User: I have a nanobody designed against a bacterial Sel1 repeat family protein.

Target: MEKKGDENPMSQTLSHQQNLVKNFLKGINFSILLAVFSFSSASFANDFDEGLEAIHGTDYKKALKILVPLASKGHAPSQYNLGVMHEWGNGVPKDYVKAMKWYRLSAKGSHKDAQNNLGAMYSKGEGTEQNFINALKWFLISAENGSEAGIKNIDIIEKRMSQEQITKARKLAREWSKKHREKEL

Starting nanobody: QVQLVESGGGVVQPGRSLRLSCAASGFSFKLLSMGWYRQAPGKQRELVARIKLFIEEINYADSVKGRFTISRDNSKNTMYLQMNSLKPEDTAVYYCAALVLDSSGNARLHWGQGTQVTVSS

Computed backbone of the complex, before any changes:
Amino acid sequence: MEKKGDENPMSQTLSHQQNLVKNFLKGINFSILLAVFSFSSASFANDFDEGLEAIHGTDYKKALKILVPLASKGHAPSQYNLGVMHEWGNGVPKDYVKAMKWYRLSAKGSHKDAQNNLGAMYSKGEGTEQNFINALKWFLISAENGSEAGIKNIDIIEKRMSQEQITKARKLAREWSKKHREKEL
Amino acid sequence: QVQLVESGGGVVQPGRSLRLSCAASGFSFKLLSMGWYRQAPGKQRELVARIKLFIEEINYADSVKGRFTISRDNSKNTMYLQMNSLKPEDTAVYYCAALVLDSSGNARLHWGQGTQVTVSS
């Protein structure tokens, strides 16, 4: 049975992303509408939009052909989407270990949804041993980047943790931030 | 509407102390970080100190480390800058800044009006 936090922001965020992937696979208009109005300037943006359109059309072979090279070049949104595809088995076998690898790369590029989802996977023990300290660490990092889901997940996961564990997670988040800090406020 | 109210500036002699305060209000969701910047005459605005609120990380400019201390009273959404051992080089307009998540999920940087700190003999 899944944990009681299924309606928590982490579970709702994960469920929301699951629904977005399902709708994305069934031709939902939200992602395509954003792509149409977002950009006209960069080659990565055009290729990325084409990759999303392929996912929308359930052409996962085409989506992978486009997104894998972008992700290999460090494009954080493409890495995030590959993570989602492996988490749900879209165009590839479901594989939580590979999903986590893509989320980690995307999180390193400051992608707030990947940071939140990485935290969620730690909290559930998907692709890794369950670890609430690492889960809270990533929720804190995602919240600092403005993730609403991350903010809500902090409140939920802390109820399952001792104060000592919470203090440790916050220290780890600060250490990560110092290593990967790109600019000041 | 987000509002930042600074206080505590003034004129002091070298070696003395000042304490600046910044009260933040008017946000509908979440305050992500707060900080102090300063702008001396003829210079660009520079970061002095910042608190990231979720990870509780504090950063200082090298020029103020060991002399300045940033702190926060969570119950009042008020940030303080204790400025000890003030030098003429610390003379500047000091600005409070806050990064706030709005109801649409966007993070926006907000500025106070500034408070003058003058260190002269």
């Amino acid at each position: 049975m899944e944990k009681k936090g299924d309606e928590n922001p982490m579970s709702q965020t994960l469920s929301h992303q699951q629904n977005l992937v399902k709708n994305f696979l069934k031709g939902i208009n939200f992602s395509i509408l954003l792509a149409v109005f977002s950009f006209s300037s960069a080659s990565f943006a055009n290729d990325f939009d084409e990759g999303l359109e392929a996912i929308h059309g359930t052409d996962y072979k085409k989506a992978l052909k486009i997104l894998v090279p972008l992700a290999s070049k460090g494009h954080a949104p493409s890495q995030y989407n590959l993570g989602v595809m492996h988490e749900w088995g879209n165009g590839v076998p479901k594989d939580y270990v590979k999903a986590m690898k893509w989320y980690r790369l995307s999180a390193k590029g400051s992608h707030k949804d990947a940071q939140n989802n990485l935290g969620a996977m730690y909290s559930k023990g998907e692709g890794t041993e369950q670890n609430f300290i690492n889960a809270l660490k990533w929720f804190l990092i995602s919240a600092e980047n403005g993730s609403e889901a991350g903010i809500k997940n902090i409140d939920i996961i802390e109820k399952r943790m001792s104060q000592e564990q919470i203090t440790k997670a916050r220290k780890l988040a600060r250490e990560w931030s110092k290593k990967h800090r790109e600019k000041e406020l | 509407q987000v509002q930042l109210v600074e206080s505590g500036g003034g004129v002091v002699q070298p070696g003395r102390s000042l304490r600046l305060s910044c009260a933040a209000s008017g946000f509908s969701f979440k305050l992500l970080s707060m900080g102090w910047y300063r702008q001396a005459p003829g210079k660009q605005r520079e970061l002095v100190a910042r608190i990231k609120l979720f990870i509780e990380e504090i950063n200082y400019a090298d020029s103020v480390k060991g002399r300045f201390t940033i702190s926060r009273d969570n119950s009042k959404n008020t940030m303080y800058l204790q400025m000890n051992s003030l030098k003429p080089e610390d003379t500047a307009v000091y600005y409070c800044a806050a990064l706030v998540l709005d109801s649409s999920g966007n993070a926006r940087l907000h500025w106070g009006q500034g408070t003058q700190v003058t260190v002269s003999s």

How does it sit?

Advisor: All structures and outcomes here are computed, not measured. Numbering is sequential along each chain, with no antibody scheme. Of the residues named here, those from 140 upward are the target's, and lower ones the binder's.

CDR2 lies against a mostly helical patch. Phe54 and Ile55 nestle among target side chains, and both backbones hydrogen-bond to Glu144, which Lys52 also touches. Glu56 and Glu57 pair with target arginines. In CDR1, Phe29 meets Glu148 and Lys30 meets Ile151, while CDR3's Leu101 rests on Gly146. Each variant is ranked against the reference, the best design so far.

User: Glu56 forms a salt bridge with Arg170. Weaker or stronger: the binder with E56Y?

Advisor: Neither, by prediction, so the reference stays. Tyr56 still leans on Arg170, though the salt bridge and Ile55's backbone bond to Glu144 go. The charge seems dispensable here.

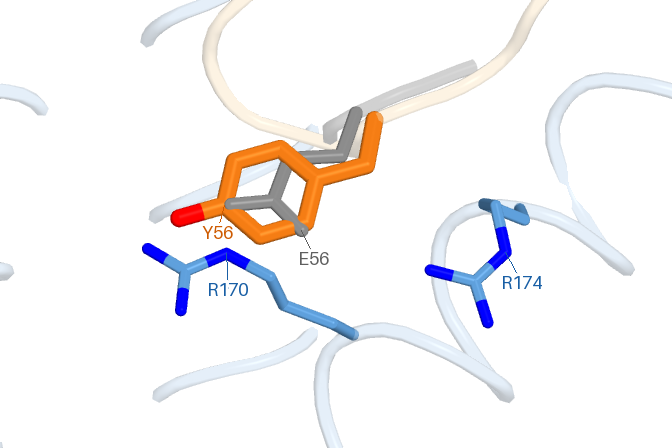
E56Y beside Arg170 and Arg174, with the old side chain gray, the new one orange and target residues blue. These views use one predicted model apiece and draw its polar contacts as dashes; the text goes by what most predictions agree on, which may be fewer bonds.

User: Ile55 sits against Leu140, Ala173 and Arg174. After I55W, how well does the nanobody bind?

Advisor: Far less well, the predictions suggest. No reliable pose emerges; tryptophan may be too bulky for this space.

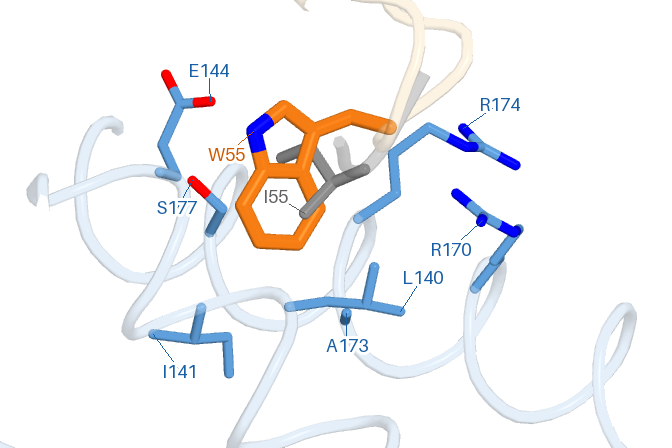
I55W among Leu140, Glu144, Ala173 and Arg174.

User: Phe54 contacts Ala143, Glu144, Ile151 and Ile154. Is the F54L variant going to bind worse?

Advisor: Yes, it is predicted to. Leu54 keeps the backbone bonds but loses both isoleucines, suggesting that the ring's reach matters.

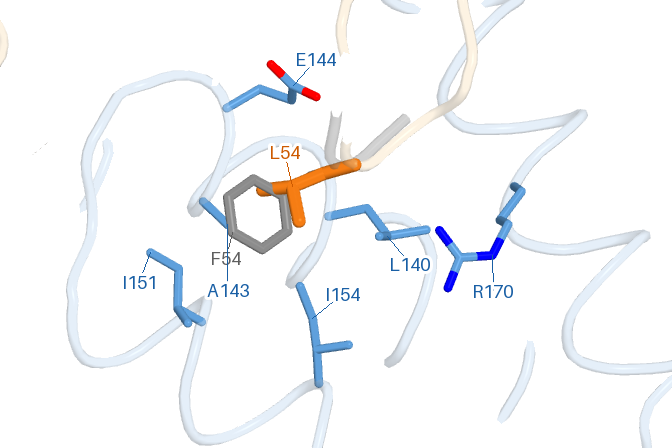
F54L with Ala143, Glu144, Ile151 and Ile154.

User: Leu99 in CDR3 has no steady target contact. Is the binder worse than the reference after L99F?

Advisor: No, it is predicted to bind better and becomes the reference. Phe99 only grazes Glu144 and Asn145. Leu53 gains a backbone bond to Glu144, while Glu57's salt bridge to Arg181 and Leu101's contact with Gly146 go. The bulkier side chain may help indirectly by settling the loops.

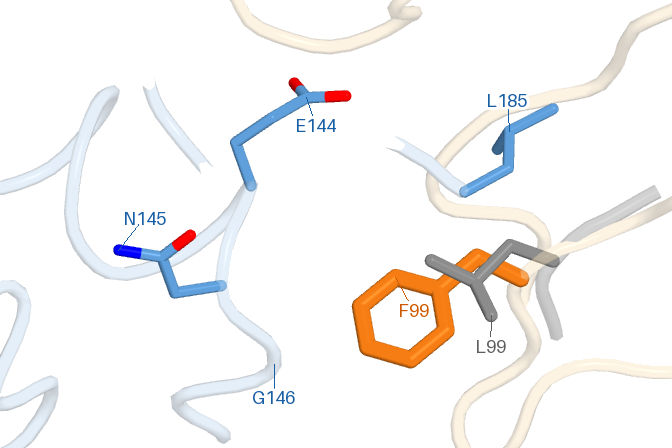
L99F near Glu144, Asn145 and Gly146.

User: Glu56 pairs with Arg170, and Leu101 now touches Glu148. Does E56H with L101N improve binding?

Advisor: No, predicted binding worsens. His56 touches Arg170 without a salt bridge, and Asn101 leaves Glu148 to hydrogen-bond to Gly146's backbone. The new bond may not repay the lost contacts, but neither change can be singled out.

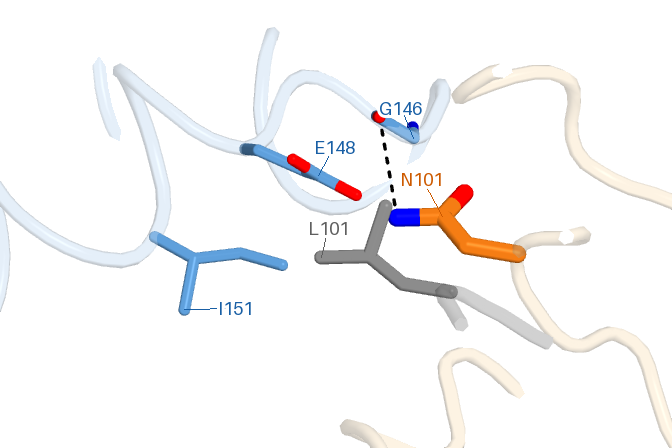
L101N beside Gly146, Glu148 and Ile151.

User: Lys52 touches Glu144 and hydrogen-bonds to Ser177; CDR3's Leu109 has no steady partner. Weaker or stronger with K52R and L109Q?

Advisor: Weaker, as modelled. Arg52 keeps both contacts but lies near the like-charged Arg181, and Arg50 loses a salt bridge to Glu184. Repulsion is plausible, although Gln109, also without a partner, could contribute.

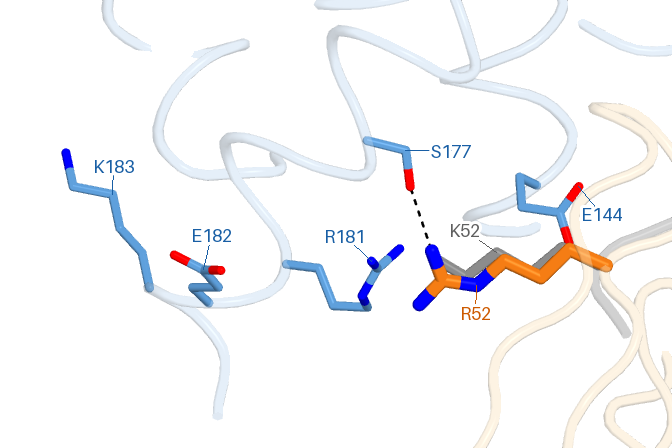
K52R with Glu144, Ser177 and Arg181.

User: Back to Ile55, against Leu140, Ala173 and Arg174. How well does the nanobody bind after I55F?

Advisor: It is expected to bind less well. Phe55 keeps those partners and adds Ile141, Glu144 and Ser177, but Glu57 loses its hydrogen bond to Ser177. The ring may crowd its neighbor, so more contact need not mean a better fit.

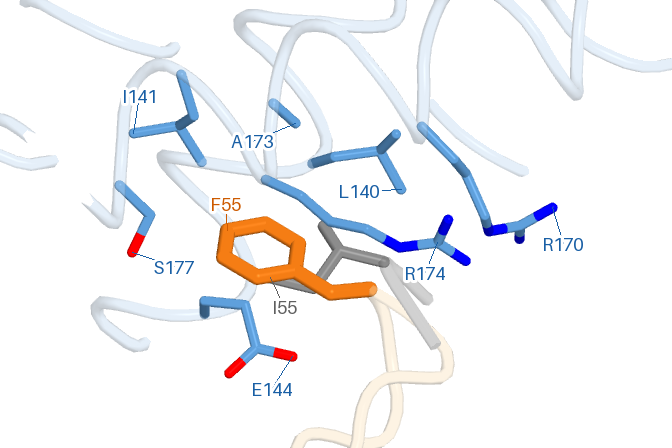
I55F among Leu140, Ile141, Ala173 and Ser177.

User: Lys52 meets Glu144 and Ser177, while Leu109 has no lasting hold on the target. Will K52S with L109Q bind worse?

Advisor: Yes, far worse by prediction. Ser52 scarcely reaches Glu144, and the backbones of Leu53 and Phe54 lose their bonds to it. Arg50 switches from Glu184 to Glu144. Lysine's particular reach and charge may organize this region, though its effect is not isolated.

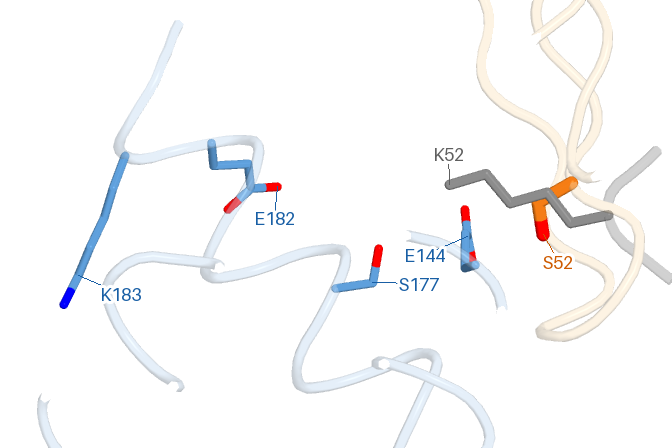
K52S near Glu144 and Ser177.

User: Ile55 also bonds through its backbone to Glu144 and Arg174. Is I55T worse than the reference?

Advisor: Yes, predicted binding falls sharply. Thr55 hydrogen-bonds to Glu144 and touches Ala173 and Ser177, but loses Leu140 and Arg174. Leu53 and Phe54 lose their backbone bonds to Glu144 too. A small polar residue probably cannot seat the loop as isoleucine does.

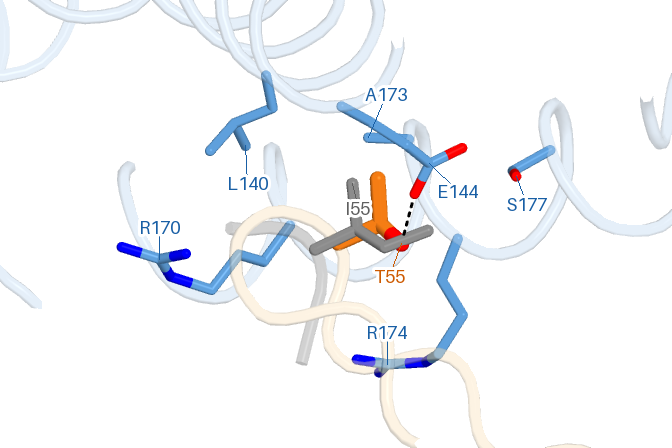
I55T with Leu140, Glu144, Ala173 and Ser177.

User: Neither Val100 nor Leu109 in CDR3 steadily touches the target. Does V100I with L109D improve binding?

Advisor: Yes, by prediction, and this becomes the reference. Neither new residue makes steady contact. Glu57 regains its salt bridge to Arg181 and Asn59 hydrogen-bonds to that arginine, while Arg50 loses Glu184. The benefit looks indirect, and the contacts don't reveal which change supplies it.

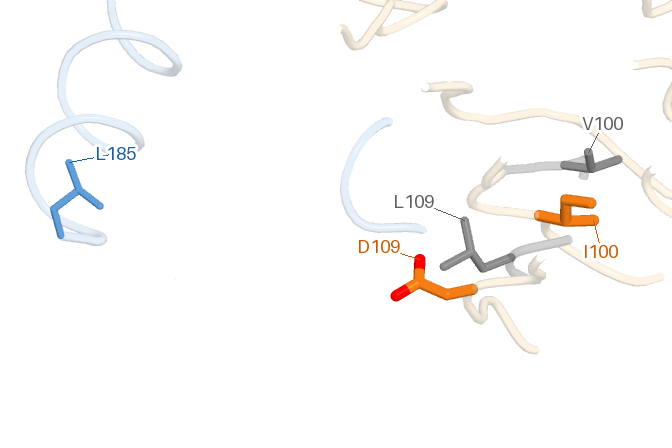
V100I and L109D with Leu185.

User: Lys30 rests on Ile151, and Glu57 engages Arg174, Ser177 and Arg181. Weaker or stronger with K30E and E57Q?

Advisor: Much weaker, as computed, with no dependable pose. Glutamine removes the charge that paired with Arg181, and Glu30 might be repelled by Glu148. Either could be responsible.

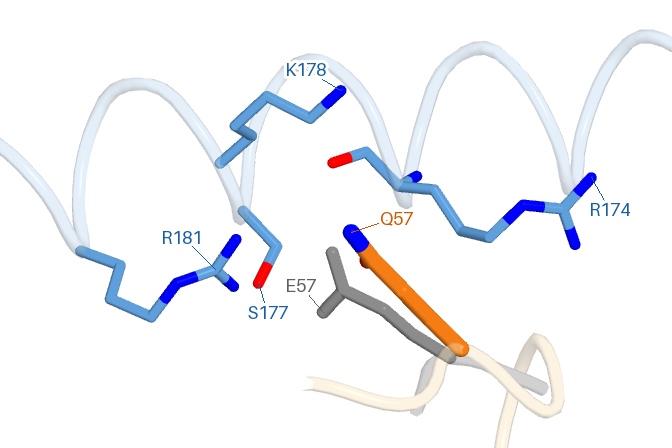
E57Q laid onto the reference's pose, with Arg174, Ser177 and Arg181.

User: CDR1's Leu32 brushes Ala143, Glu144, Gly146 and Ile151, and Leu53's backbone bonds to Glu144. How well does the nanobody bind after L32I and L53F?

Advisor: Better, the predictions say, so both changes enter the reference. Ile32 presses against Glu144, and Phe53 keeps the backbone bond. Phe54 and Ile55 gain packing against Glu144, and framework Leu47 reaches Leu185. Together the changes may tighten the fit around Glu144.

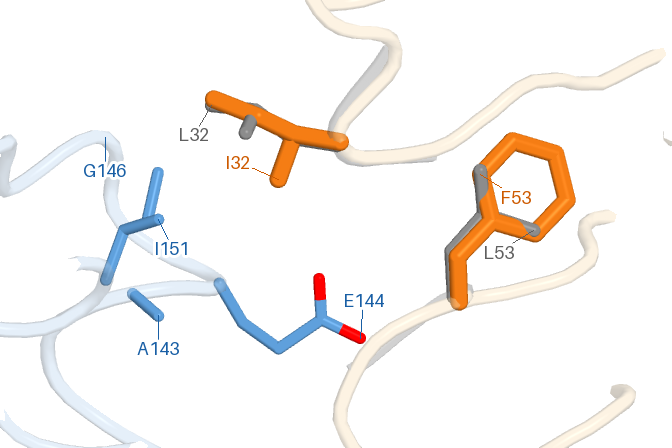
L32I and L53F near Ala143, Glu144, Gly146 and Ile151.

User: Lys52 now pairs with Glu184 and lies near Arg181, still contacting Glu144 and Ser177. Is K52E going to bind worse?

Advisor: Yes, far worse as modelled. Glu52 puts negative charge beside Glu144 and loses Ser177 and Glu184, and Phe53's backbone bond goes. These costs apparently outweigh any relief near Arg181.

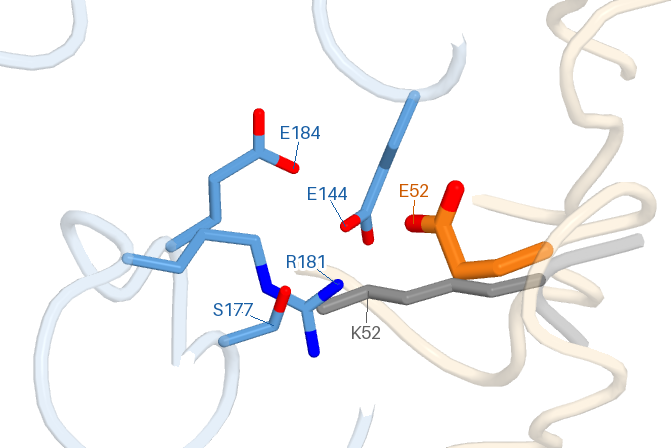
K52E with Glu144, Ser177, Arg181 and Glu184.

User: Ile32 lies against Glu144. Is the binder worse than the reference after I32V?

Advisor: Yes, it is predicted to be much worse, and no trustworthy pose emerges. Shorter valine may leave a gap, but the contacts don't explain so large a drop.

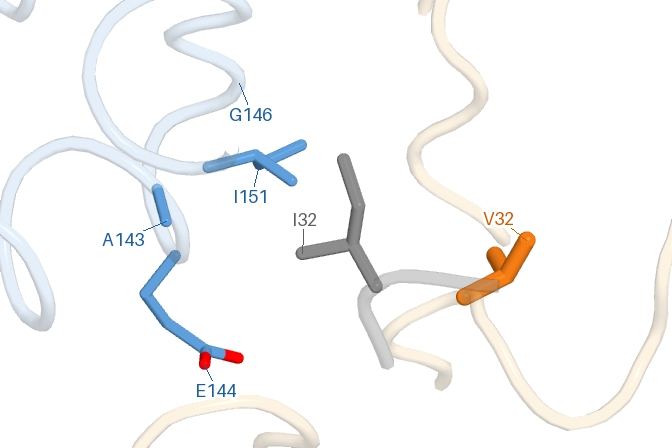
I32V beside Ala143, Glu144 and Gly146.

User: Phe54 reaches Ile151 and Ile154, and Glu57 holds Ser177 and Arg181. Does F54V with E57F improve binding?

Advisor: No, it weakens predicted binding. Val54 touches Leu140, Ala143 and Glu144 but misses both isoleucines, while Phe57 gives up glutamate's polar bonds for contact with Lys178. Both losses plausibly matter, despite a new salt bridge from Glu56 to Arg174.

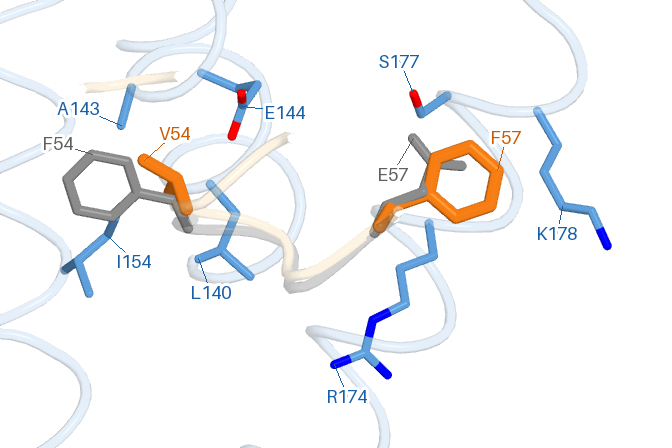
F54V and E57F with Ala143, Glu144, Ile154 and Lys178.

User: Phe54's backbone bonds to Glu144 and Arg170. Weaker or stronger with F54P?

Advisor: Far weaker by prediction, without a settled pose. Proline lacks both the aromatic ring and a backbone NH, and may distort the loop.

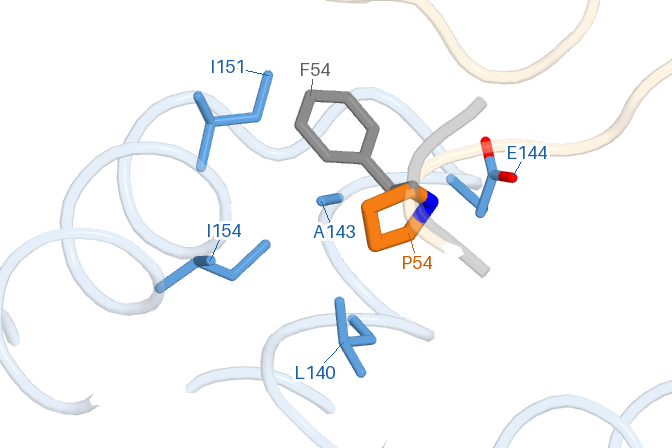
F54P laid onto the reference's pose, with Glu144, Ile151 and Ile154.

User: Phe54's ring lies against Ala143, Ile151 and Ile154. How well does the nanobody bind after F54H?

Advisor: Expected binding is much poorer, and the placement is uncertain. Histidine is aromatic, but probably too polar for this hydrophobic patch.

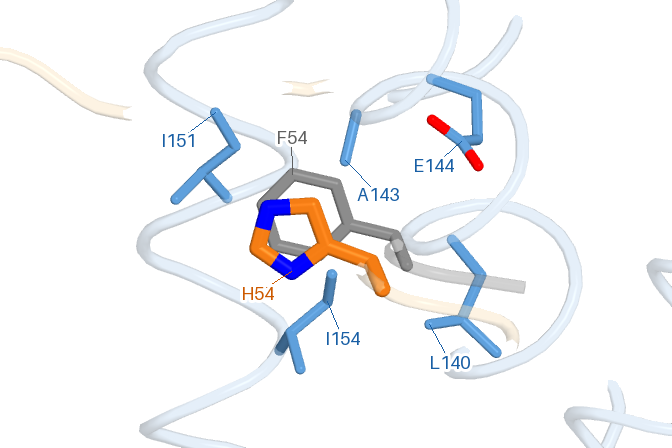
F54H laid onto the reference's pose, with Ala143, Ile151 and Ile154.

User: Lys52 contacts Glu144, Ser177 and Glu184, and Phe53's backbone bonds to Glu144. Will K52S with F53S bind worse?

Advisor: Yes, far worse in the predictions, with no reliable pose. That fits the earlier losses on replacing Lys52, though Ser53 may also loosen the loop.

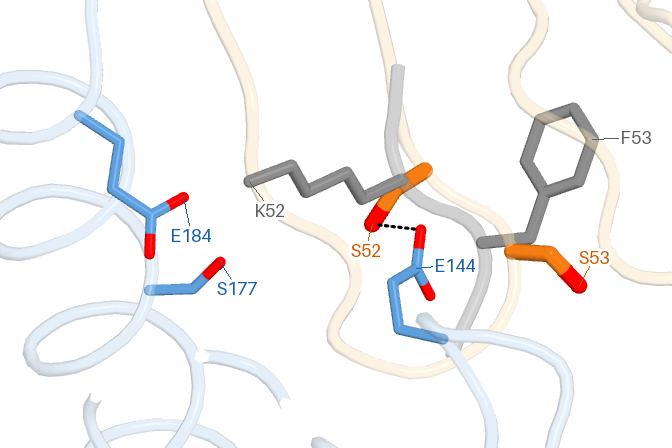
K52S and F53S with Glu144, Ser177 and Glu184.

User: Which design ranks best overall?

Advisor: The one carrying L32I, L53F, L99F, V100I and L109D. Its interface is confidently modelled, and it is predicted to bind far better than the start.

Its sequence: QVQLVESGGGVVQPGRSLRLSCAASGFSFKLISMGWYRQAPGKQRELVARIKFFIEEINYADSVKGRFTISRDNSKNTMYLQMNSLKPEDTAVYYCAAFILDSSGNARDHWGQGTQVTVSS

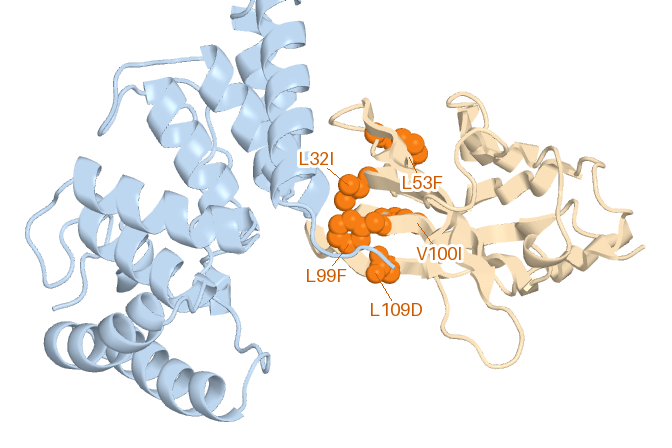
The final complex, with the target pale blue, the binder pale orange and side chains that differ from the start as orange spheres.

User: What does this target want from a binder?

Advisor: The predictions favor a CDR2 whose backbone at positions 53 to 55 hydrogen-bonds to Glu144. They prefer phenylalanine at 54, reaching Ile151 and Ile154, and medium-sized, hydrophobic isoleucine at 55, against Leu140 and Ala173. Lysine suits 52, between Glu144, Ser177 and Glu184. Glutamate seems to suit 57, facing Arg181, though that evidence comes from paired changes, while 56 tolerates tyrosine.

Around this core they favor Phe99, Ile32 together with Phe53, and Ile100 together with Asp109. They disfavor negative charge at 52, smaller or polar residues at 54, aromatic rings or threonine at 55, and shortening Ile32 to valine.